The binder covers a surface of a bacterial cupin made mostly of strands and loops, where hydrophobic side chains and several prolines lie among polar and charged groups. It is a helical minibinder of 68 residues, and its third helix runs across this surface.

Target sequence: MSSETGTRDDLPRDDRLYDSENAGTMSPEKMQTKLEKHGHVVTSWNDIGSIELPSSAVATMYKVGLPSNEAAPTVFKMWFPPGCTIEVHTHACDYTEFILAGSQRVGGKWLYPGDVRVGLANRGYGPLVAGPDGASVLVIFATGNWQGIPLDGNDGGTLGTDELTGRFETI

Starting binder sequence: GMSLEEIREEVVERAIERLKKGDGKAFDTFMEVVKDYPGLSQSTIDYFYLDFIFIIMYYAPDLRGKIV

In silico complex, binder last:
Amino acid sequence: MSSETGTRDDLPRDDRLYDSENAGTMSPEKMQTKLEKHGHVVTSWNDIGSIELPSSAVATMYKVGLPSNEAAPTVFKMWFPPGCTIEVHTHACDYTEFILAGSQRVGGKWLYPGDVRVGLANRGYGPLVAGPDGASVLVIFATGNWQGIPLDGNDGGTLGTDELTGRFETI
Amino acid sequence: GMSLEEIREEVVERAIERLKKGDGKAFDTFMEVVKDYPGLSQSTIDYFYLDFIFIIMYYAPDLRGKIV
């Protein structure tokens, strides 16, 4: 069914996001127009479309309410392939996660469909590891501050953030 | 030095600025640096991608056609 692996959600890679042929049919602009005119819109994750991330995770993003409202709650429907790992991190807002299919280990605890996790802003959680059948997860961030923040601020790889900065200065 | 978050914000802003000037491969070029950097967590690499894509989708959709 719709909770299976990423084959149903096997959307274009990031280079296809740069290629408008593979964009979803319900753009933020179209959603904005419909909401302003009618007060609601009925759509689907497939119509909103998705982005394949460098990790091979697949993300579908949309706002609760008007897309133009940066502060609005932000929703991510995620598919994580088997073994996909997210390091311990925080967010600058409260959030909730729902396991839709497969399984995901958060810290030391396995979560299954029907399990709900509620998280507070600025408190670390993880690591997260998608189970052997992958994980479909719905995440709702209470505001627009959805970005993950490394727990210690020091995820500068093996060579540190100064070397990383230097590499960008050459291009 | 800059924090990782400051680096990400700067890189994404520079990619947007270059895209506005017609450099349609700017973000891909920057992402090659990120992807090749030893030992960065996968979520860090993903967040570089998401920040850029989110801005294009929600705040600068007219730039989407300039990406090569």
């Amino acid at each position: 069914m719709s909770s299976e692996t990423g084959t149903r959600d096997d959307l274009p890679r990031d280079d296809r996001l740069y290629d408008s042929e593979n964009a979803g049919t319900m753009s933020p602009e179209k959603m904005q127009t419909k909401l302003e005119k009618h007060g609601h819109v009925v759509t689907s994750w497939n119509d909103i479309g998705s982005i394949e991330l460098p990790s091979s995770a697949v993300a579908t993003m949309y706002k609760v309410g008007l897309p133009s409202n940066e502060a609005a709650p932000t929703v991510f429907k995620m598919w994580f392939p088997p073994g996909c790992t997210i390091e311990v991190h925080t967010h600058a807002c409260d959030y909730t996660e729902f396991i839709l299919a497969g399984s995901q280990r958060v810290g030391g605890k396995w979560l299954y469909p029907g399990d709900v996790r509620v998280g507070l802003a600025n408190r670390g959680y993880g690591p997260l590891v998608a189970g052997p059948d992958g994980a479909s997860v719905l995440v709702i961030f209470a505001t627009g501050n959805w970005q993950g923040i490394p727990l210690d601020g020091n995820d500068g790889g093996t060579l540190g953030t100064d070397e990383l900065t230097g590499r960008f200065e050459t291009i | 030095g800059m924090s990782l978050e400051e680096i990400r914000e700067e890189v994404v802003e520079r990619a947007i600025e270059r895209l506005k000037k017609g450099d349609g491969k700017a973000f891909d070029t920057f992402m090659e640096v990120v992807k090749d950097y030893p030992g960065l967590s996968q979520s860090t690499i993903d967040y570089f991608y998401l920040d850029f894509i989110f801005i294009i989708m929600y705040y600068a959709p007219d730039l989407r056609g300039k990406i090569v």

All structures and binding outcomes here are computed predictions, and none has been checked by experiment. Each variant makes one replacement in the parent, meaning the best design so far. Replacements and numbered positions always refer to the binder.

## Variant 1: position 50

L to W at position 50, compared with the parent, produces equivalent predicted binding. In helix 3, leucine rests against target L53 and W146. Tryptophan keeps both and also reaches target F76 and M78, but binder contacts with target P28 and E29 disappear. There seems to be room for the larger ring without a net benefit, and leucine stays.

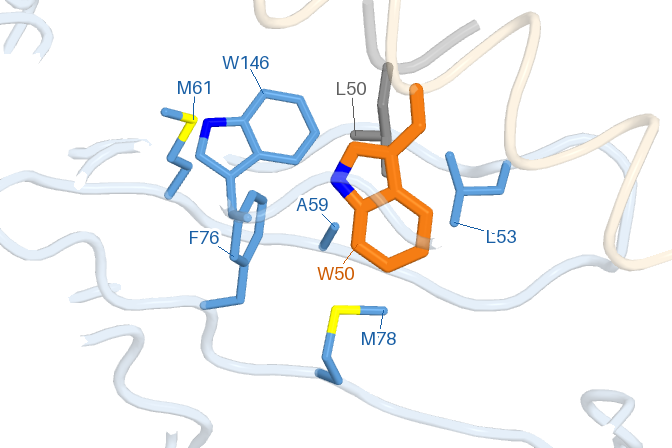
L to W at position 50, with the old side chain gray, the new one orange, and target residues including L53, F76 and W146 blue. In every panel, a dashed line is a polar contact in that particular model; the description keeps to bonds found in a majority of the models.

## Variant 2: position 67

The replacement I to W at position 67 is predicted to be neutral for binding. Isoleucine, in the terminal loop, touches target Y18, whereas tryptophan finds no lasting partner. That contact appears dispensable, or is offset by new hydrogen bonds elsewhere. The parent stands.

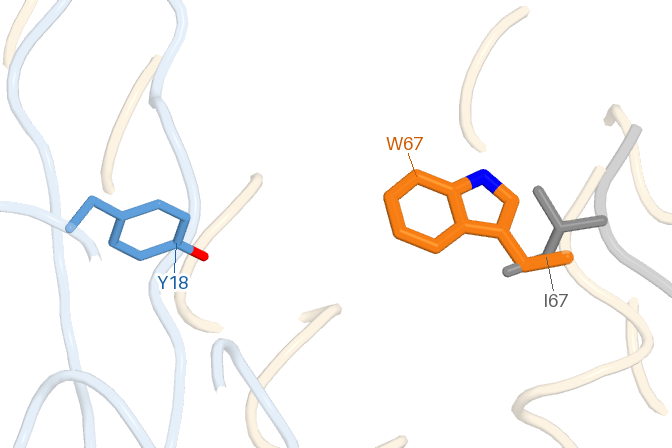
I to W at position 67, beside target Y18.

## Variant 3: position 42

Against the parent, Q to I at position 42 ranks higher for predicted binding. At the start of helix 3, glutamine touches target S55, while isoleucine covers both P54 and S55. The binder shifts, bringing its F27 and M31 onto target P54 and releasing target T161. A hydrophobic cluster around the proline ring plausibly explains the gain. This variant becomes the parent.

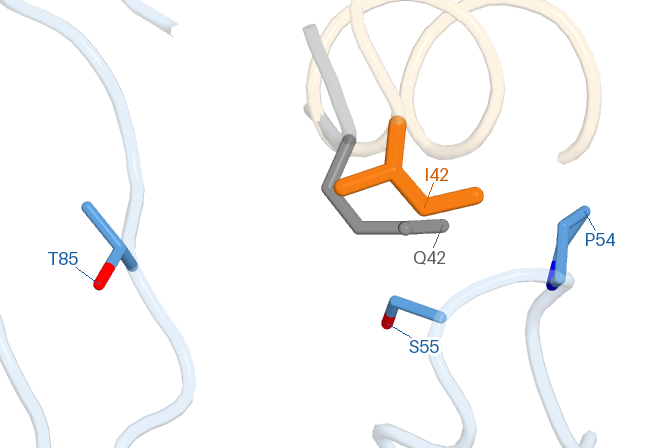
Q to I at position 42, with target P54, S55 and T85.

## Variant 4: position 46

What D to M at position 46 produces is far weaker predicted binding. This helix 3 aspartate lies against target L53 and hydrogen bonds to both the backbone and side chain of target S55. With methionine, the binder cannot be placed reliably. The likely cause is that methionine cannot reproduce the carboxylate's hydrogen bonds. Aspartate stays.

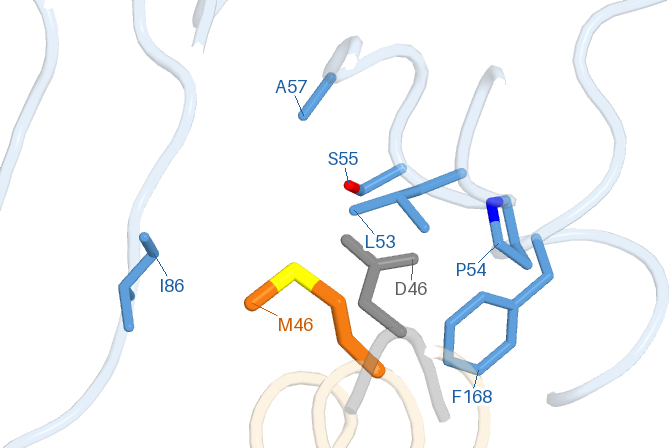
D to M at position 46, with target L53, P54 and S55.

## Variant 5: position 68

With V to N at position 68, modelled binding rises. Neither residue makes a persistent target contact from this last position in the chain, so the contacts do not explain the gain. Asparagine is carried forward.

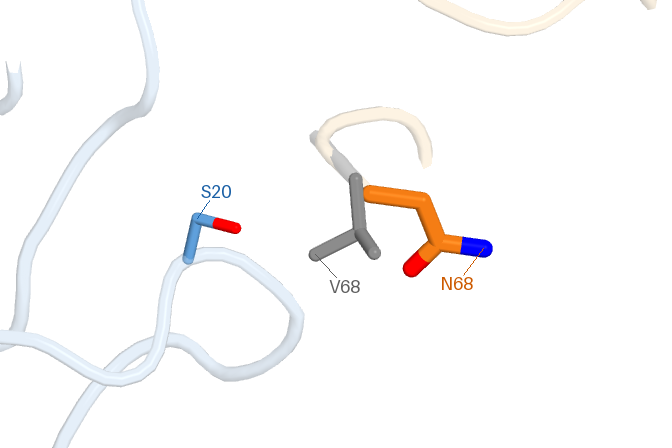
V to N at position 68, with target S20.

## Variant 6: position 47

Y to I at position 47 gives about the same predicted binding as the parent. On helix 3, tyrosine meets target H91, Q147 and G148. Isoleucine keeps G148 and trades the others for target P150, while the binder adds hydrogen bonds to target D152 and E87 elsewhere. Gains and losses may cancel, and the replacement is not kept.

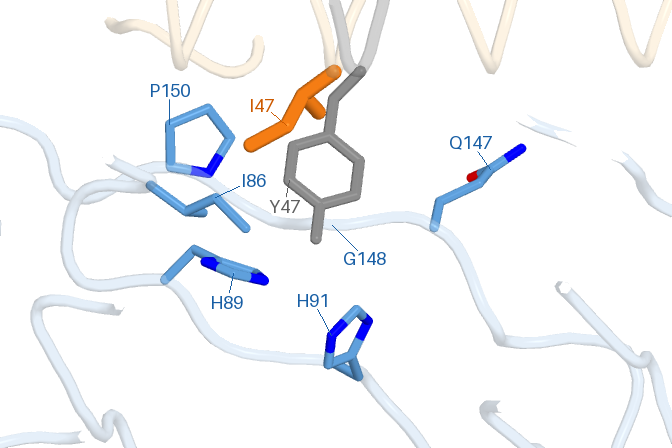
Y to I at position 47, with target H91, Q147, G148 and P150.

## Variant 7: position 58

For Y to I at position 58, the computed verdict is destabilizing for binding. Tyrosine, near the end of helix 3, spans target P28 and P67. Isoleucine reaches only P67, and binder F54 loses target W146. The shorter side chain probably cannot bridge the two prolines, so tyrosine remains.

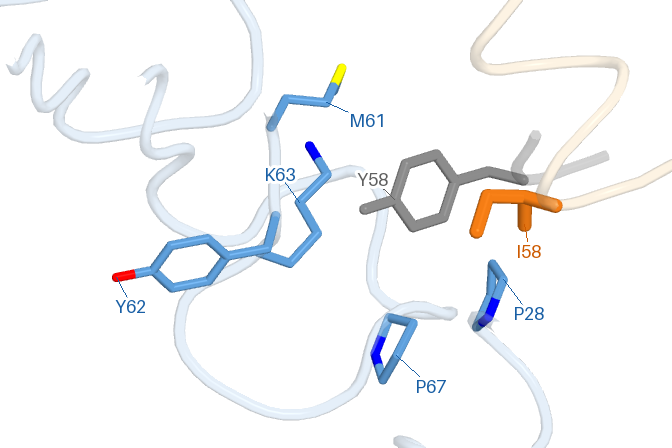
Y to I at position 58, with target P28, K63 and P67.

## Variant 8: position 59

Set against the parent, Y to N at position 59 ranks about equally for predicted binding. Tyrosine at the end of helix 3 leans on target E70, while asparagine has no stable contact. This packing seems to contribute little, and the parent is unchanged.

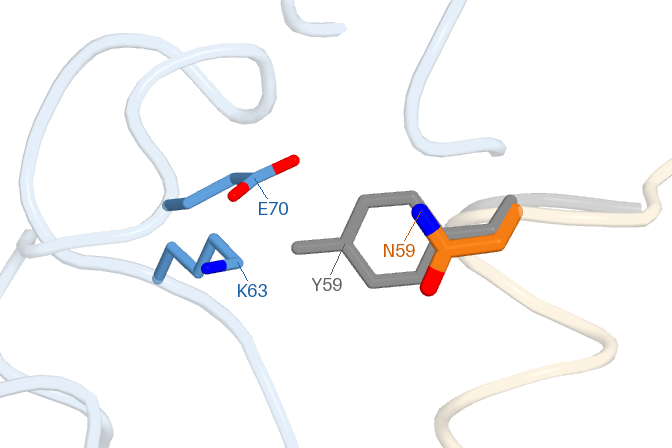
Y to N at position 59, with target K63 and E70.

## Variant 9: position 42

The result of I to R at position 42 is weaker predicted binding. Isoleucine's contacts with target P54 and S55 vanish, and arginine settles on nothing in their place. A flexible, charged side chain appears less suited to this proline than a compact hydrophobic one. Isoleucine stays.

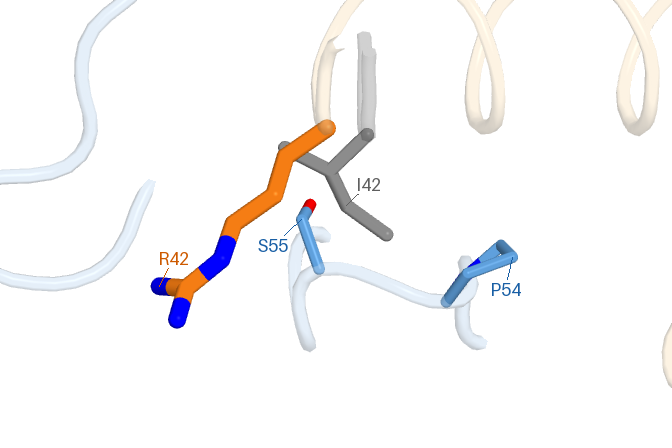
I to R at position 42, with target P54 and S55.

## Variant 10: position 58

With Y to D at position 58, modelled binding drops. Aspartate gives up the packing against target P28 and P67 and puts a negative charge near target E70. Repulsion may contribute, but uncharged isoleucine also fares worse, suggesting that loss of the ring matters in both cases. Tyrosine is retained.

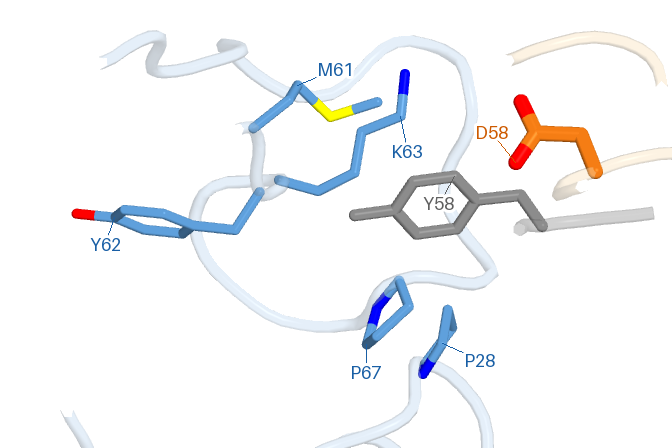
Y to D at position 58, with target P28, K63 and P67.

## Variant 11: position 47

Y to M at position 47 produces tighter predicted binding than the parent. Methionine keeps target G148 and exchanges H91 and Q147 for H89 and P150. Binder L4 gains target D152, and binder S43 gains packing and a hydrogen bond with target E87. Isoleucine brings similar changes without reaching H89, so the flexible methionine's fit against that histidine may make the difference. This is the new parent.

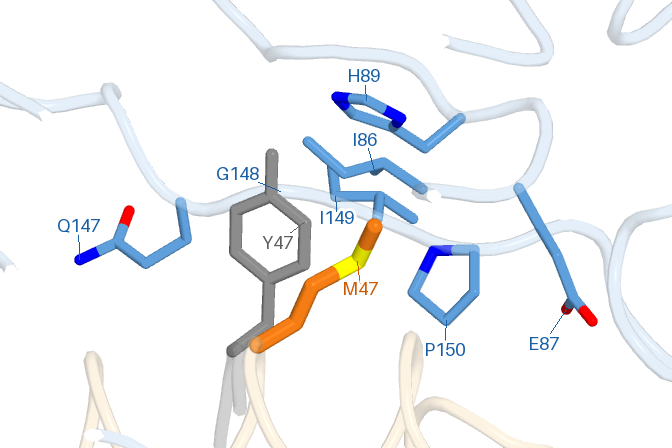
Y to M at position 47, with target H89, G148 and P150.

## Variant 12: position 47

The replacement M to W at position 47 is computed to be neutral for binding. Tryptophan holds target H89 and G148, loses P150, and adds H91, W146 and Q147. Binder S43 and D51 lose some packing, which may offset the ring's wider coverage. Methionine stays.

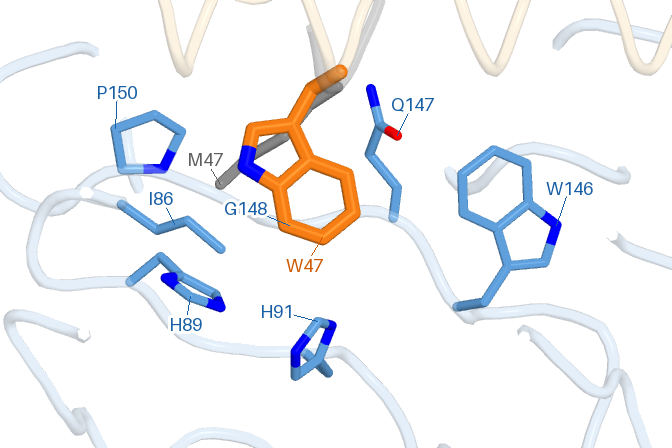
M to W at position 47, with target H89, H91, W146 and G148.

## Variant 13: position 49

Compared with the parent, Y to A at position 49 ranks about level for predicted binding. In mid helix 3, tyrosine touches target L53 and P54, whereas alanine touches P54 and F168. The binder shifts, moving its F27 from target P54 to R167 and F168. This rearrangement may compensate for the missing ring. The parent stands.

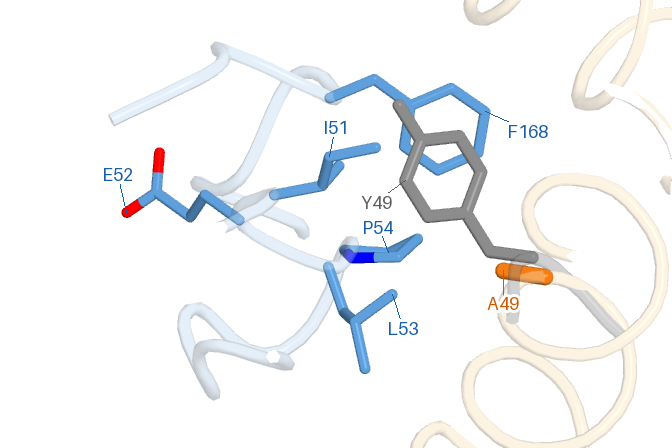
Y to A at position 49, with target L53, P54 and F168.

## Variant 14: position 54

What F to Y at position 54 yields is essentially unaltered predicted binding. Both rings extend from helix 3 to target M61, K63 and W146. The added hydroxyl gains no hydrogen bond to the target and seems merely tolerated, so phenylalanine remains.

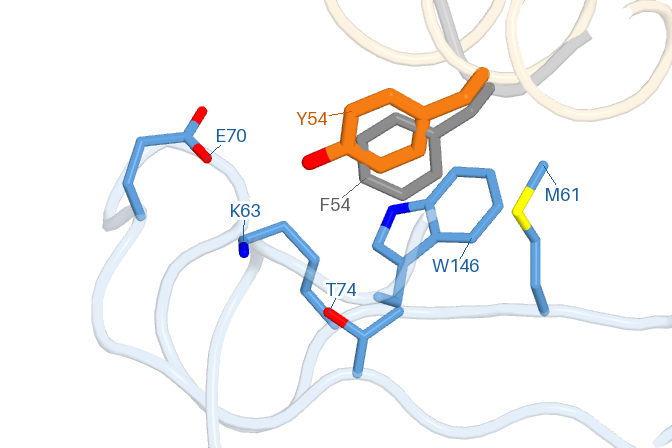
F to Y at position 54, with target M61, K63 and W146.

## Variant 15: position 59

With Y to N at position 59, now in the parent carrying M47, modelled binding holds steady. Here tyrosine touches target P67, and asparagine again finds no regular partner. The same outcome in two parents suggests that this ring is dispensable. The replacement is not kept.

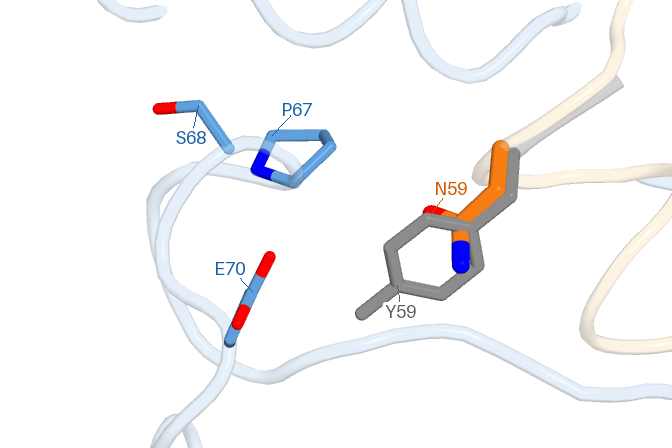
Y to N at position 59, with target P67, S68 and E70.

## Variant 16: position 43

S to Y at position 43 produces looser predicted binding than the parent. Early in helix 3, serine fits against target I86 and E87 and hydrogen bonds to the E87 backbone. Tyrosine spreads over target S55, C84, T85 and I86 but loses that bond, while binder L4 and T44 lose packing against target D152 and P150, respectively. The ring is probably too bulky for this close approach. Serine stays.

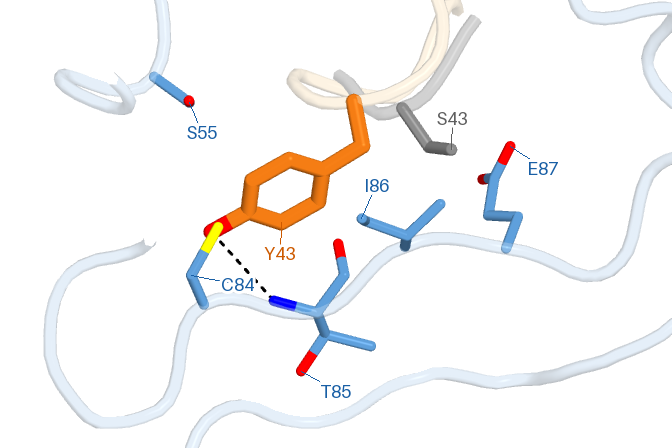
S to Y at position 43, with target S55, T85, I86 and E87.

## Variant 17: position 3

For S to T at position 3, the predicted effect on binding is neutral. Serine in the opening loop only grazes target D152, and threonine makes no sustained contact. Little seems to depend on this side chain, and the parent is retained.

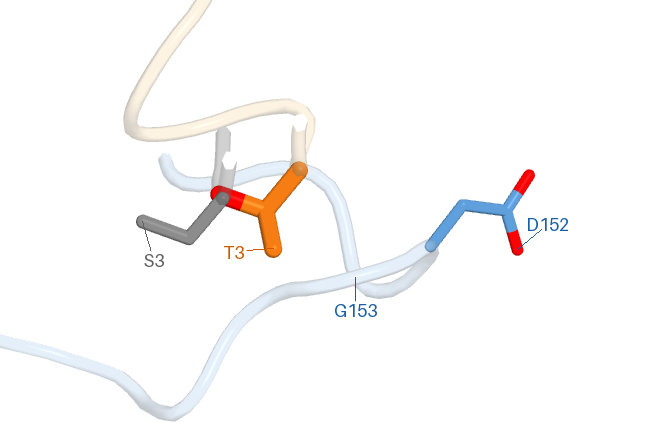
S to T at position 3, with target D152 and G153.

## The resulting design and what the target favors

The best design carries Q to I at position 42, Y to M at position 47 and V to N at position 68. Its predicted binding is far better than that of the start, and its interface is modelled with confidence.

Final binder sequence: GMSLEEIREEVVERAIERLKKGDGKAFDTFMEVVKDYPGLSISTIDMFYLDFIFIIMYYAPDLRGKIN

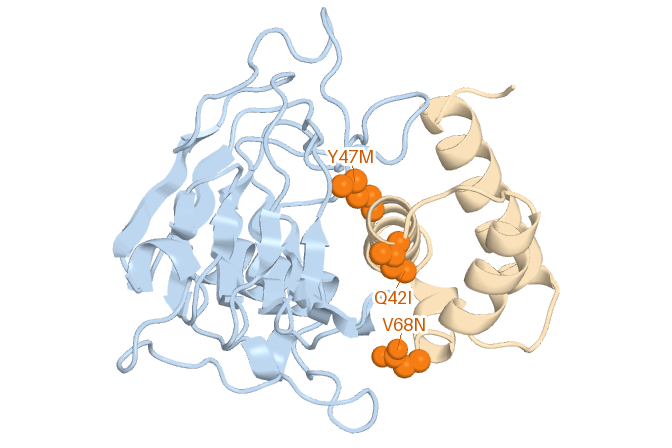
The whole final complex, with the target pale blue, the binder pale orange, and side chains that differ from the start as orange spheres.

The predictions favor an interface carried by helix 3. At its start, they favor a compact hydrophobic residue at position 42 against target P54, a small hydrogen-bonding residue at position 43 beside target E87, and especially aspartate at position 46, paired with target S55. Position 47 does best with a side chain that reaches target H89, either methionine or tryptophan.

Farther along, leucine or tryptophan at position 50 and phenylalanine or tyrosine at position 54 serve about equally against target W146. Position 58 favors tyrosine spanning target P28 and P67. Positions 3, 49, 59 and 67 tolerate the replacements tried, while the preference for asparagine at position 68 has no evident explanation in the contacts.

The predictions argue against arginine at position 42, a bulky ring at 43, loss of the hydrogen bonds at 46, and a shorter or acidic side chain at 58. They also give no reliable reward to a larger side chain simply for touching more of the target.